# A minibinder against PqqD, side chain by side chain

The binder covers a largely β-stranded surface of PqqD, the bacterial coenzyme PQQ synthesis protein D, along with neighbouring loops and helices. It is a 72-residue minibinder that meets this surface with a short strand, loops and helices.

Target sequence: MSKPLLNKDFVLRKVCGLNVVLPTGANVKDFGGALNLNDTGALIYEQLQAGKTVEETVSALVAAYDVTPETALADVQETIESLREAGVVA

Starting binder: SNLVQYWNFKPKLTEKNKDKLVEIAREEEPELVEEIENSDLSEEEKREIIIQVGLVIAREKGGELFKFLFLQ

Structures and outcomes here are computed, so "better" means a better predicted interface and never a measured affinity. Each variant is made from the working design, the best so far, and compared with it. All mutations are in the binder.

## The target's V15–C16 patch and the binder's strand

I57→V shortens a helix 3 residue that rests on target V15 and C16. Predicted affinity is about unchanged, and I57 stays. Valine reaches only C16, which binder E60 now also touches, so the missing methyl group seems dispensable.

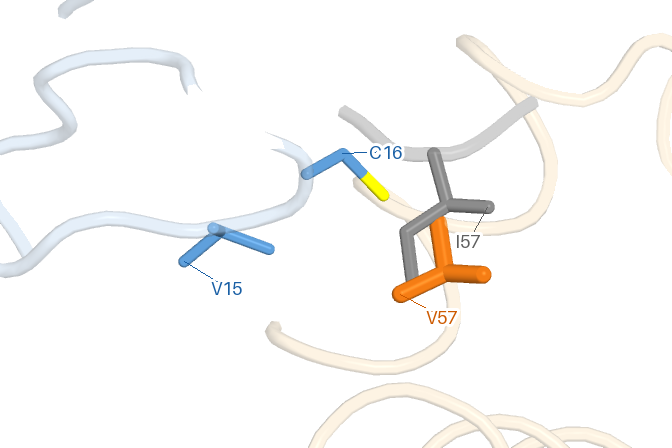
I57→V beside target V15 and C16, with the old side chain gray, the new one orange and target residues blue. These views use one predicted model apiece and draw its polar contacts as dashes; the text counts only contacts that most of the models share.

L3→K + L41→I + I57→K alters L3, which lies against target T40 and D75, L41, which has no steady target contact, and I57 again. The takeaway is weaker predicted binding. No reliable pose emerges. Two lysines replacing nonpolar contacts could be costly, but their effects are not separated.

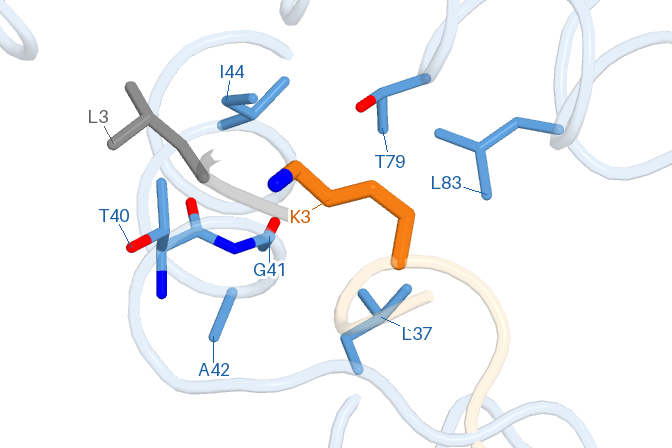
L3→K near target T40, T79 and L83, with the variant laid onto the earlier pose.

Q5→E changes a strand residue that grazes target N36. If it is introduced, binding is expected to stay about the same, so Q5 remains. E5 forms a backbone hydrogen bond with N36, which needs no particular side chain.

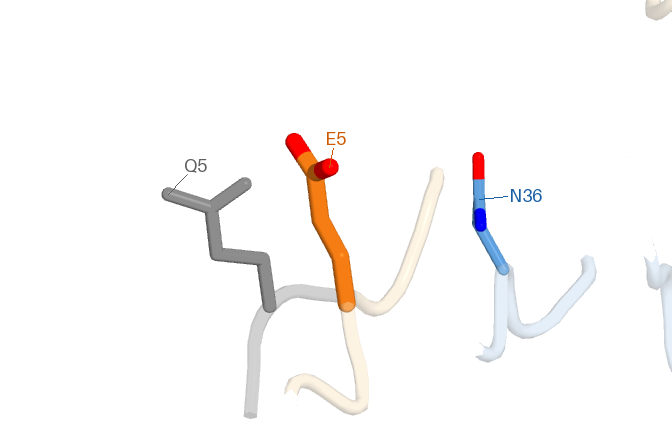
Q5→E beside target N36, with the old binder laid onto the new pose.

E29→H replaces a loop residue that leans on target V15 and hydrogen-bonds to the C16 backbone. This weakens predicted affinity, and the binder's placement becomes uncertain. Histidine may not reproduce the way glutamate fits this edge.

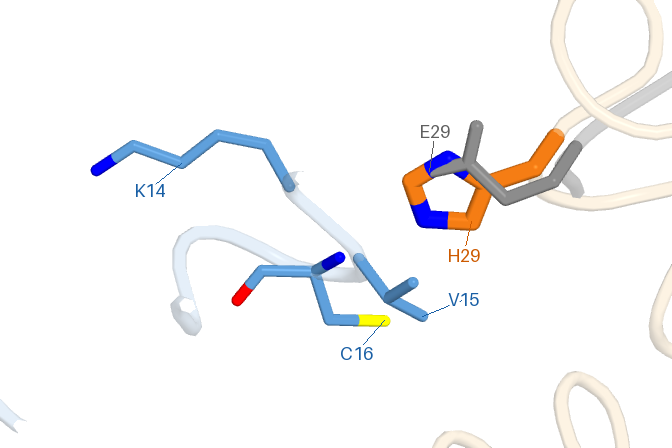
E29→H beside target K14, V15 and C16.

## Around target R13 and G32

F9→Y + K10→Q + E35→R involves F9, which brushes target G32–A34, K10, which lies on target G32, and E35, which forms a salt bridge with target R13. Modelled binding deteriorates sharply. There is no dependable pose, though the charge reversal facing R13 is one suspect.

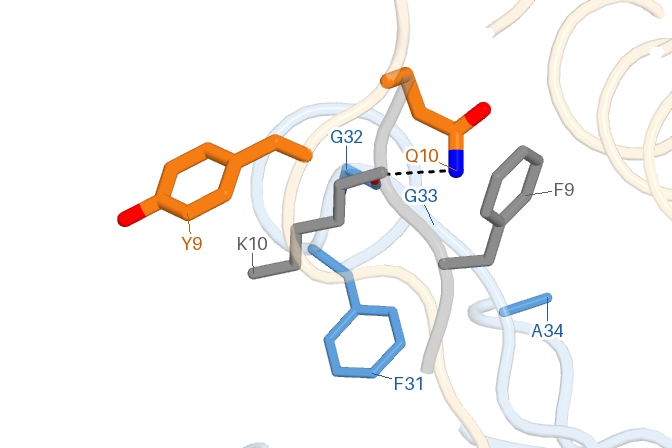
F9→Y and K10→Q near target F31, G32, G33 and A34.

E35→R alone replaces that same salt-bridging residue in helix 2. With it, binding is expected to weaken, again without a settled pose. Two facing arginines probably repel. The drop is smaller than in the triple variant, suggesting that F9→Y, K10→Q or both add a cost.

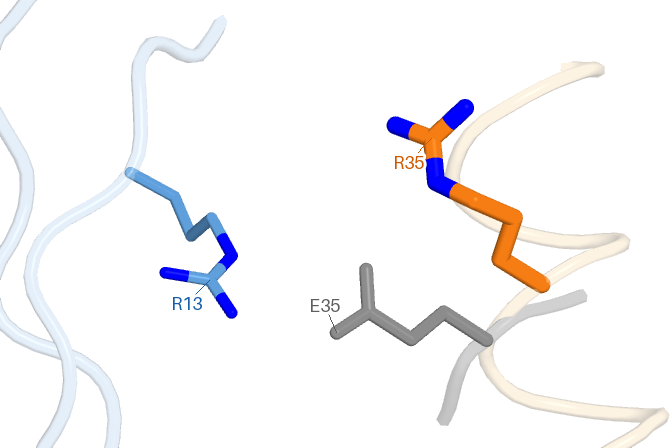
E35→R opposite target R13.

## Helix 3 and its neighbours

S1→R + F9→I + V56→L changes S1, in slight contact with target E78, F9 by target G32–A34, and V56, seated on target V15 and V20. Predicted affinity falls, and the complex cannot be modelled with confidence. Leucine may crowd the V56 site, but any of the three could be responsible.

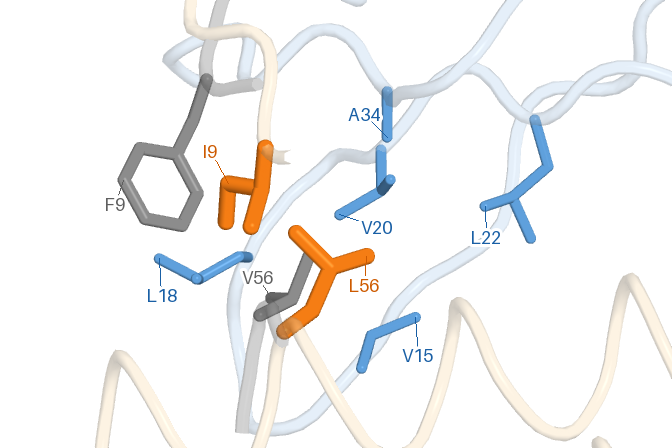
V56→L and F9→I near target V15, L18, V20, L22 and A34.

R59→K swaps a helix 3 residue with no steady target contact. Computed binding holds steady, and R59 is retained. Lysine keeps the charge and likewise makes no lasting contact.

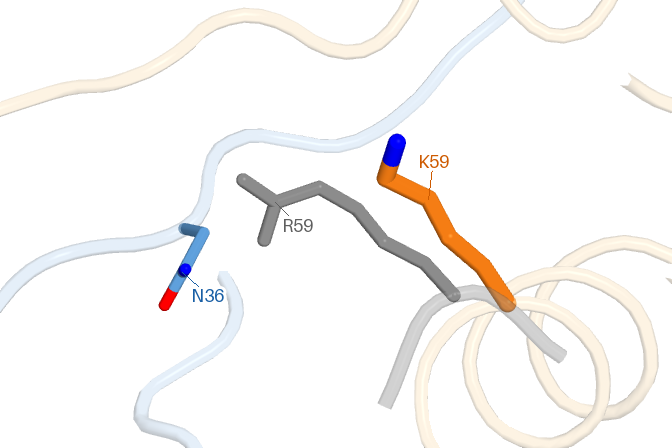
R59→K, with target N36 drawn.

I49→V trims a helix 3 side chain that meets target T24. With this mutation, binding should stay about the same in the prediction, so I49 remains. Valine contacts target V28 instead, and binder Q52 gains a hydrogen bond to the target F31 backbone, perhaps an even trade.

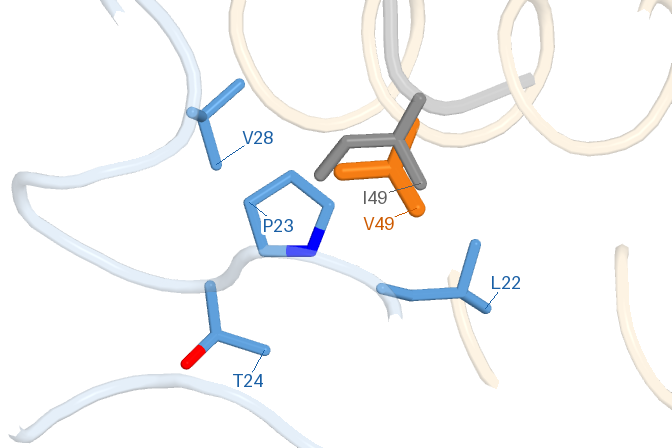
I49→V near target L22, P23, T24 and V28.

Q52→N shortens a helix 3 amide that only skims target L22, P23 and G33. Predicted affinity improves, and this becomes the working design. Asparagine skims the same residues, so its contacts do not explain the gain.

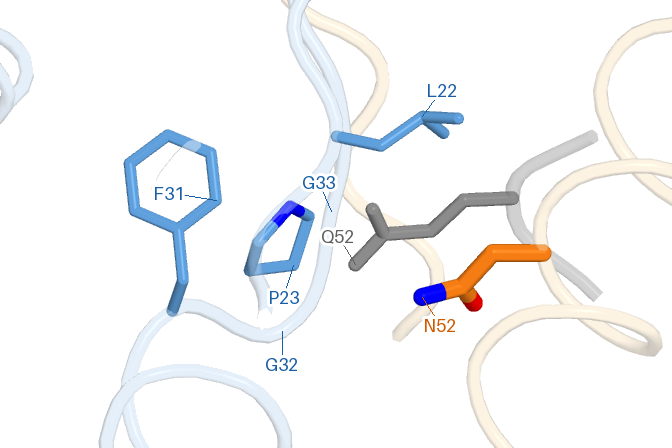
Q52→N near target L22, P23 and G33.

L32→F enlarges a helix 2 residue lying against target R13. The takeaway is a large loss of predicted binding. Phenylalanine keeps R13 and adds target L22, but the rigid ring may fit poorly. An extra contact need not mean a better interface.

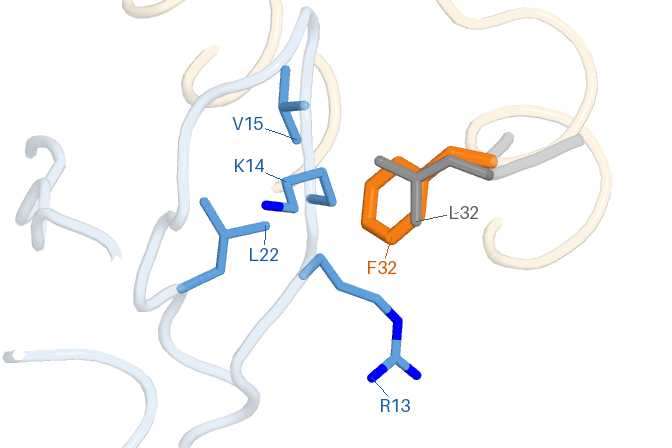
L32→F beside target R13 and L22.

## The binder's N-terminus, strand and loops

N2→S + Q5→L + W7→V alters a segment that is closely engaged in the current model. N2 hydrogen-bonds to target N38, D75 and T79, and Q5 pairs with the target N36 backbone. W7 covers target L18, V20 and A34–N36, with a backbone bond to A34. Binding is predicted to weaken.

S2 keeps only N38 and T40, L5 lies on target L35 and S82, and V7 makes only glancing contacts. Binder V53 gains target L22, but F9 loses its hold on target G32–A34. The strand pairing appears to loosen, with no single mutation isolated as the cause.

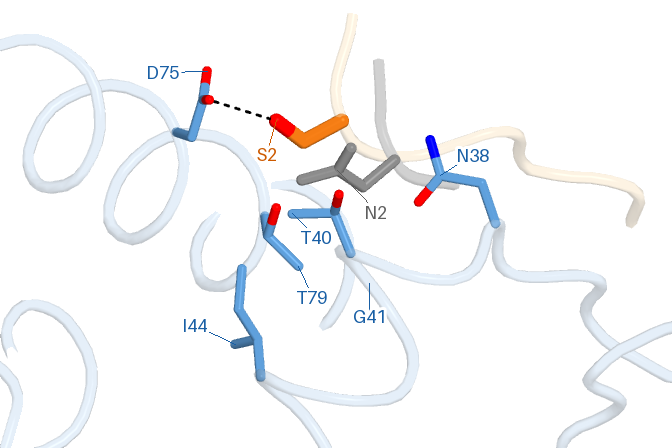
N2→S near target N38, T40, D75 and T79.

Y6→M + F9→L + E60→K replaces two aromatics and an acid. Y6 lies on target F31 and L35 and bonds to the F31 backbone, F9 pairs with target G32, and E60 touches target L18. Predicted affinity drops.

The pose shifts: M6 moves toward target L37, T79, S82 and L83, L9 pairs with target A34, and K60 bonds to the target C16 backbone. Binder Q5 and W7 lose their backbone bonds. The strand seems to slip out of register, and new N-terminal contacts apparently fail to compensate.

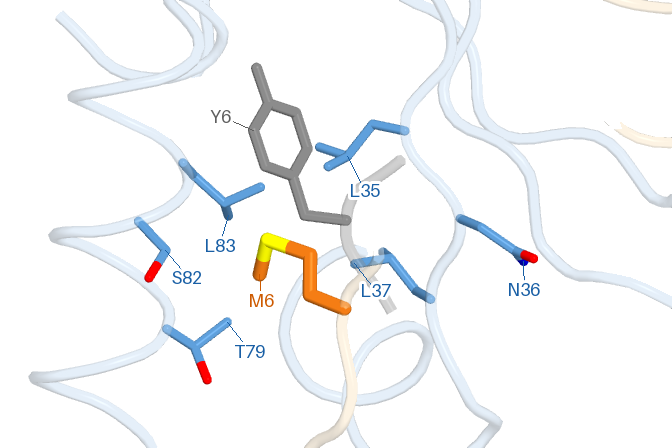
Y6→M near target L35, L37, T79, S82 and L83, with the old binder laid onto the new pose.

Q5→E returns, now with N52 present and Q5 already paired with the target N36 backbone. This time modelled binding deteriorates. The backbone bond survives, leaving the loss unexplained by contacts. The effect of this mutation may depend on the rest of the binder.

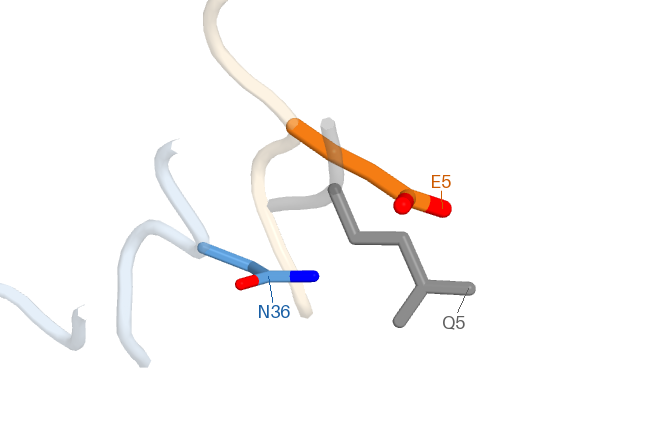
Q5→E next to target N36.

S1→A + L3→F + E29→R changes S1, just touching target N38 and E78, L3, now against target L35, L37 and S82, and E29 at target V15 and C16. Binding is expected to weaken greatly, and no trustworthy pose is found. Together with E29→H, this casts suspicion on position 29, though the ring at position 3 could also matter.

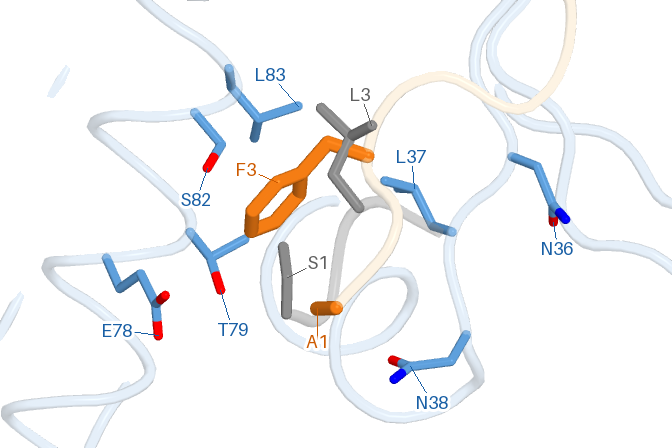
L3→F and S1→A near target L37, N38, E78 and S82, with the variant laid onto the earlier pose.

Q5→A + E29→Y + K61→E covers Q5 at target N36, E29 at target V15 and C16, and K61, which grazes C16. Predicted affinity falls steeply. A5 and Y29 preserve the old contacts, and binder E60 and E61 both meet C16. However, binder Y6 loses its bond to target F31 and I57 leaves target V15, so the cost may lie in disturbed neighbours.

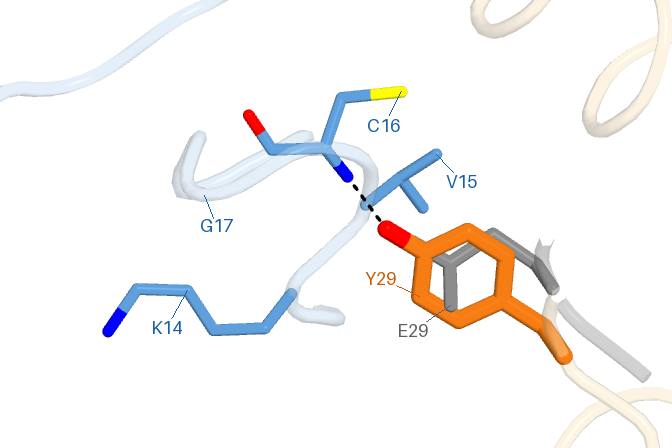
E29→Y beside target K14, V15, C16 and G17.

N2→P + L3→P + I49→M replaces N2, with its bonds to target N38, D75 and T79, L3 on target L35, L37 and S82, and I49 on target T24 and V28. Modelled binding improves greatly, and all three are carried forward.

P2 hardly reaches N38, but P3 and S1 now bond to it through their backbones. M49 lies across target L22 and T24, binder V4 gains target L83, and binder E44 gains target K29. The prolines may stiffen the terminus while flexible methionine fits the nonpolar patch, but the credit cannot be divided.

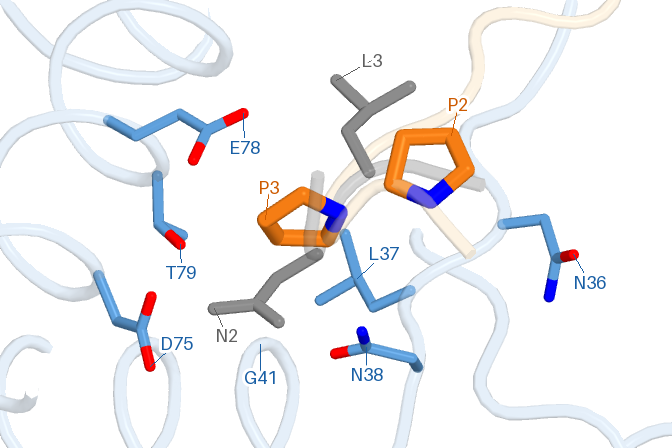
N2→P and L3→P near target L37, N38, D75 and T79.

Q5→E + I24→V + E60→K changes Q5 at target N36, I24, which has no steady target contact, and E60 on target L18. Binding is expected to stay about the same, and none is adopted. E5 and K60 keep those contacts, and V24 stays clear. Position 60 may touch L18 through its carbon chain, whatever its charge.

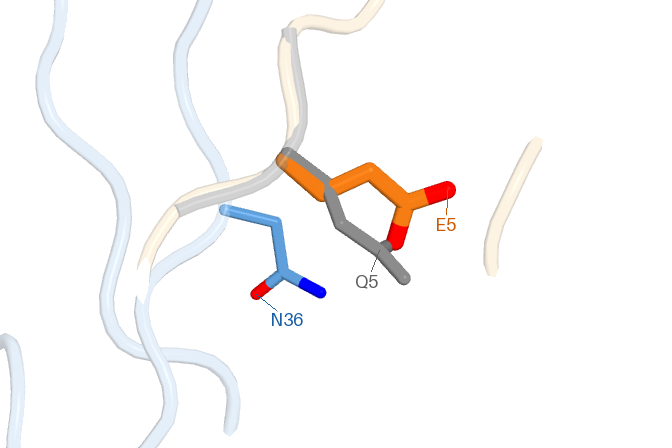
Q5→E at target N36.

Y6→H replaces a ring that covers target F31, G33 and L35 and hydrogen-bonds to the F31 and G32 backbones. Predicted affinity is essentially unchanged, and Y6 stays. Histidine loses the bonds but still lies on F31 and L35, suggesting that ring packing matters more here.

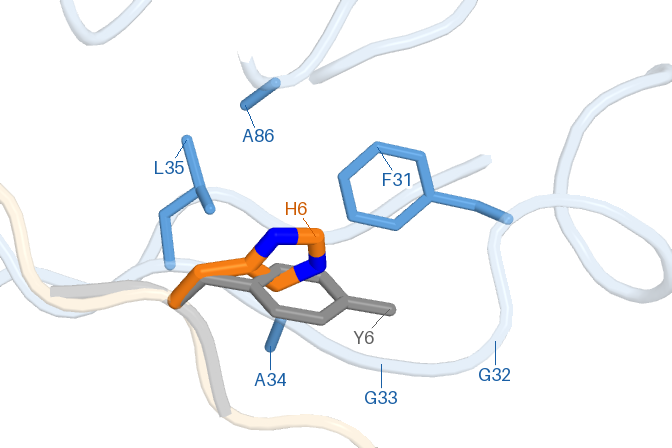
Y6→H beside target F31, G32, G33 and L35.

## What the target wants from a binder

The best design carries N2→P + L3→P + I49→M + Q52→N. Its modelled interface is confident, and its predicted binding is far better than the starting binder's.

Final binder: SPPVQYWNFKPKLTEKNKDKLVEIAREEEPELVEEIENSDLSEEEKREMIINVGLVIAREKGGELFKFLFLQ

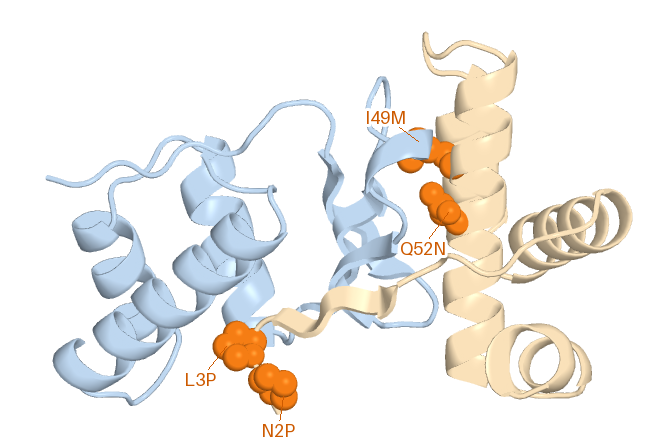
The final complex, with the target pale blue, the binder pale orange and side chains that differ from the start as orange spheres.

The predictions favor a binder strand held in register, with backbone bonds from binder P3, Q5, W7 and F9 to target N38, N36, A34 and G32. Nonpolar V4 covers target L35, L37 and L83, and rings sit at positions 6, 7 and 9. Tyrosine or histidine serves at 6, while the rings at 7 and 9 are changed only in combinations, all predicted to bind less well.

On helix 3, they favor asparagine at 52 and aliphatic side chains at 49, 56 and 57, facing target L22, V20 and V15. Methionine at 49 is supported only together with the two prolines. Binder E35 and E44 form salt bridges with target R13 and K29, and glutamate is the best residue seen at binder position 29, beside the target C16 backbone.

The predictions argue against a positive charge at binder position 35, a bulky ring at 32, replacing E29, and combinations that loosen or shift the strand.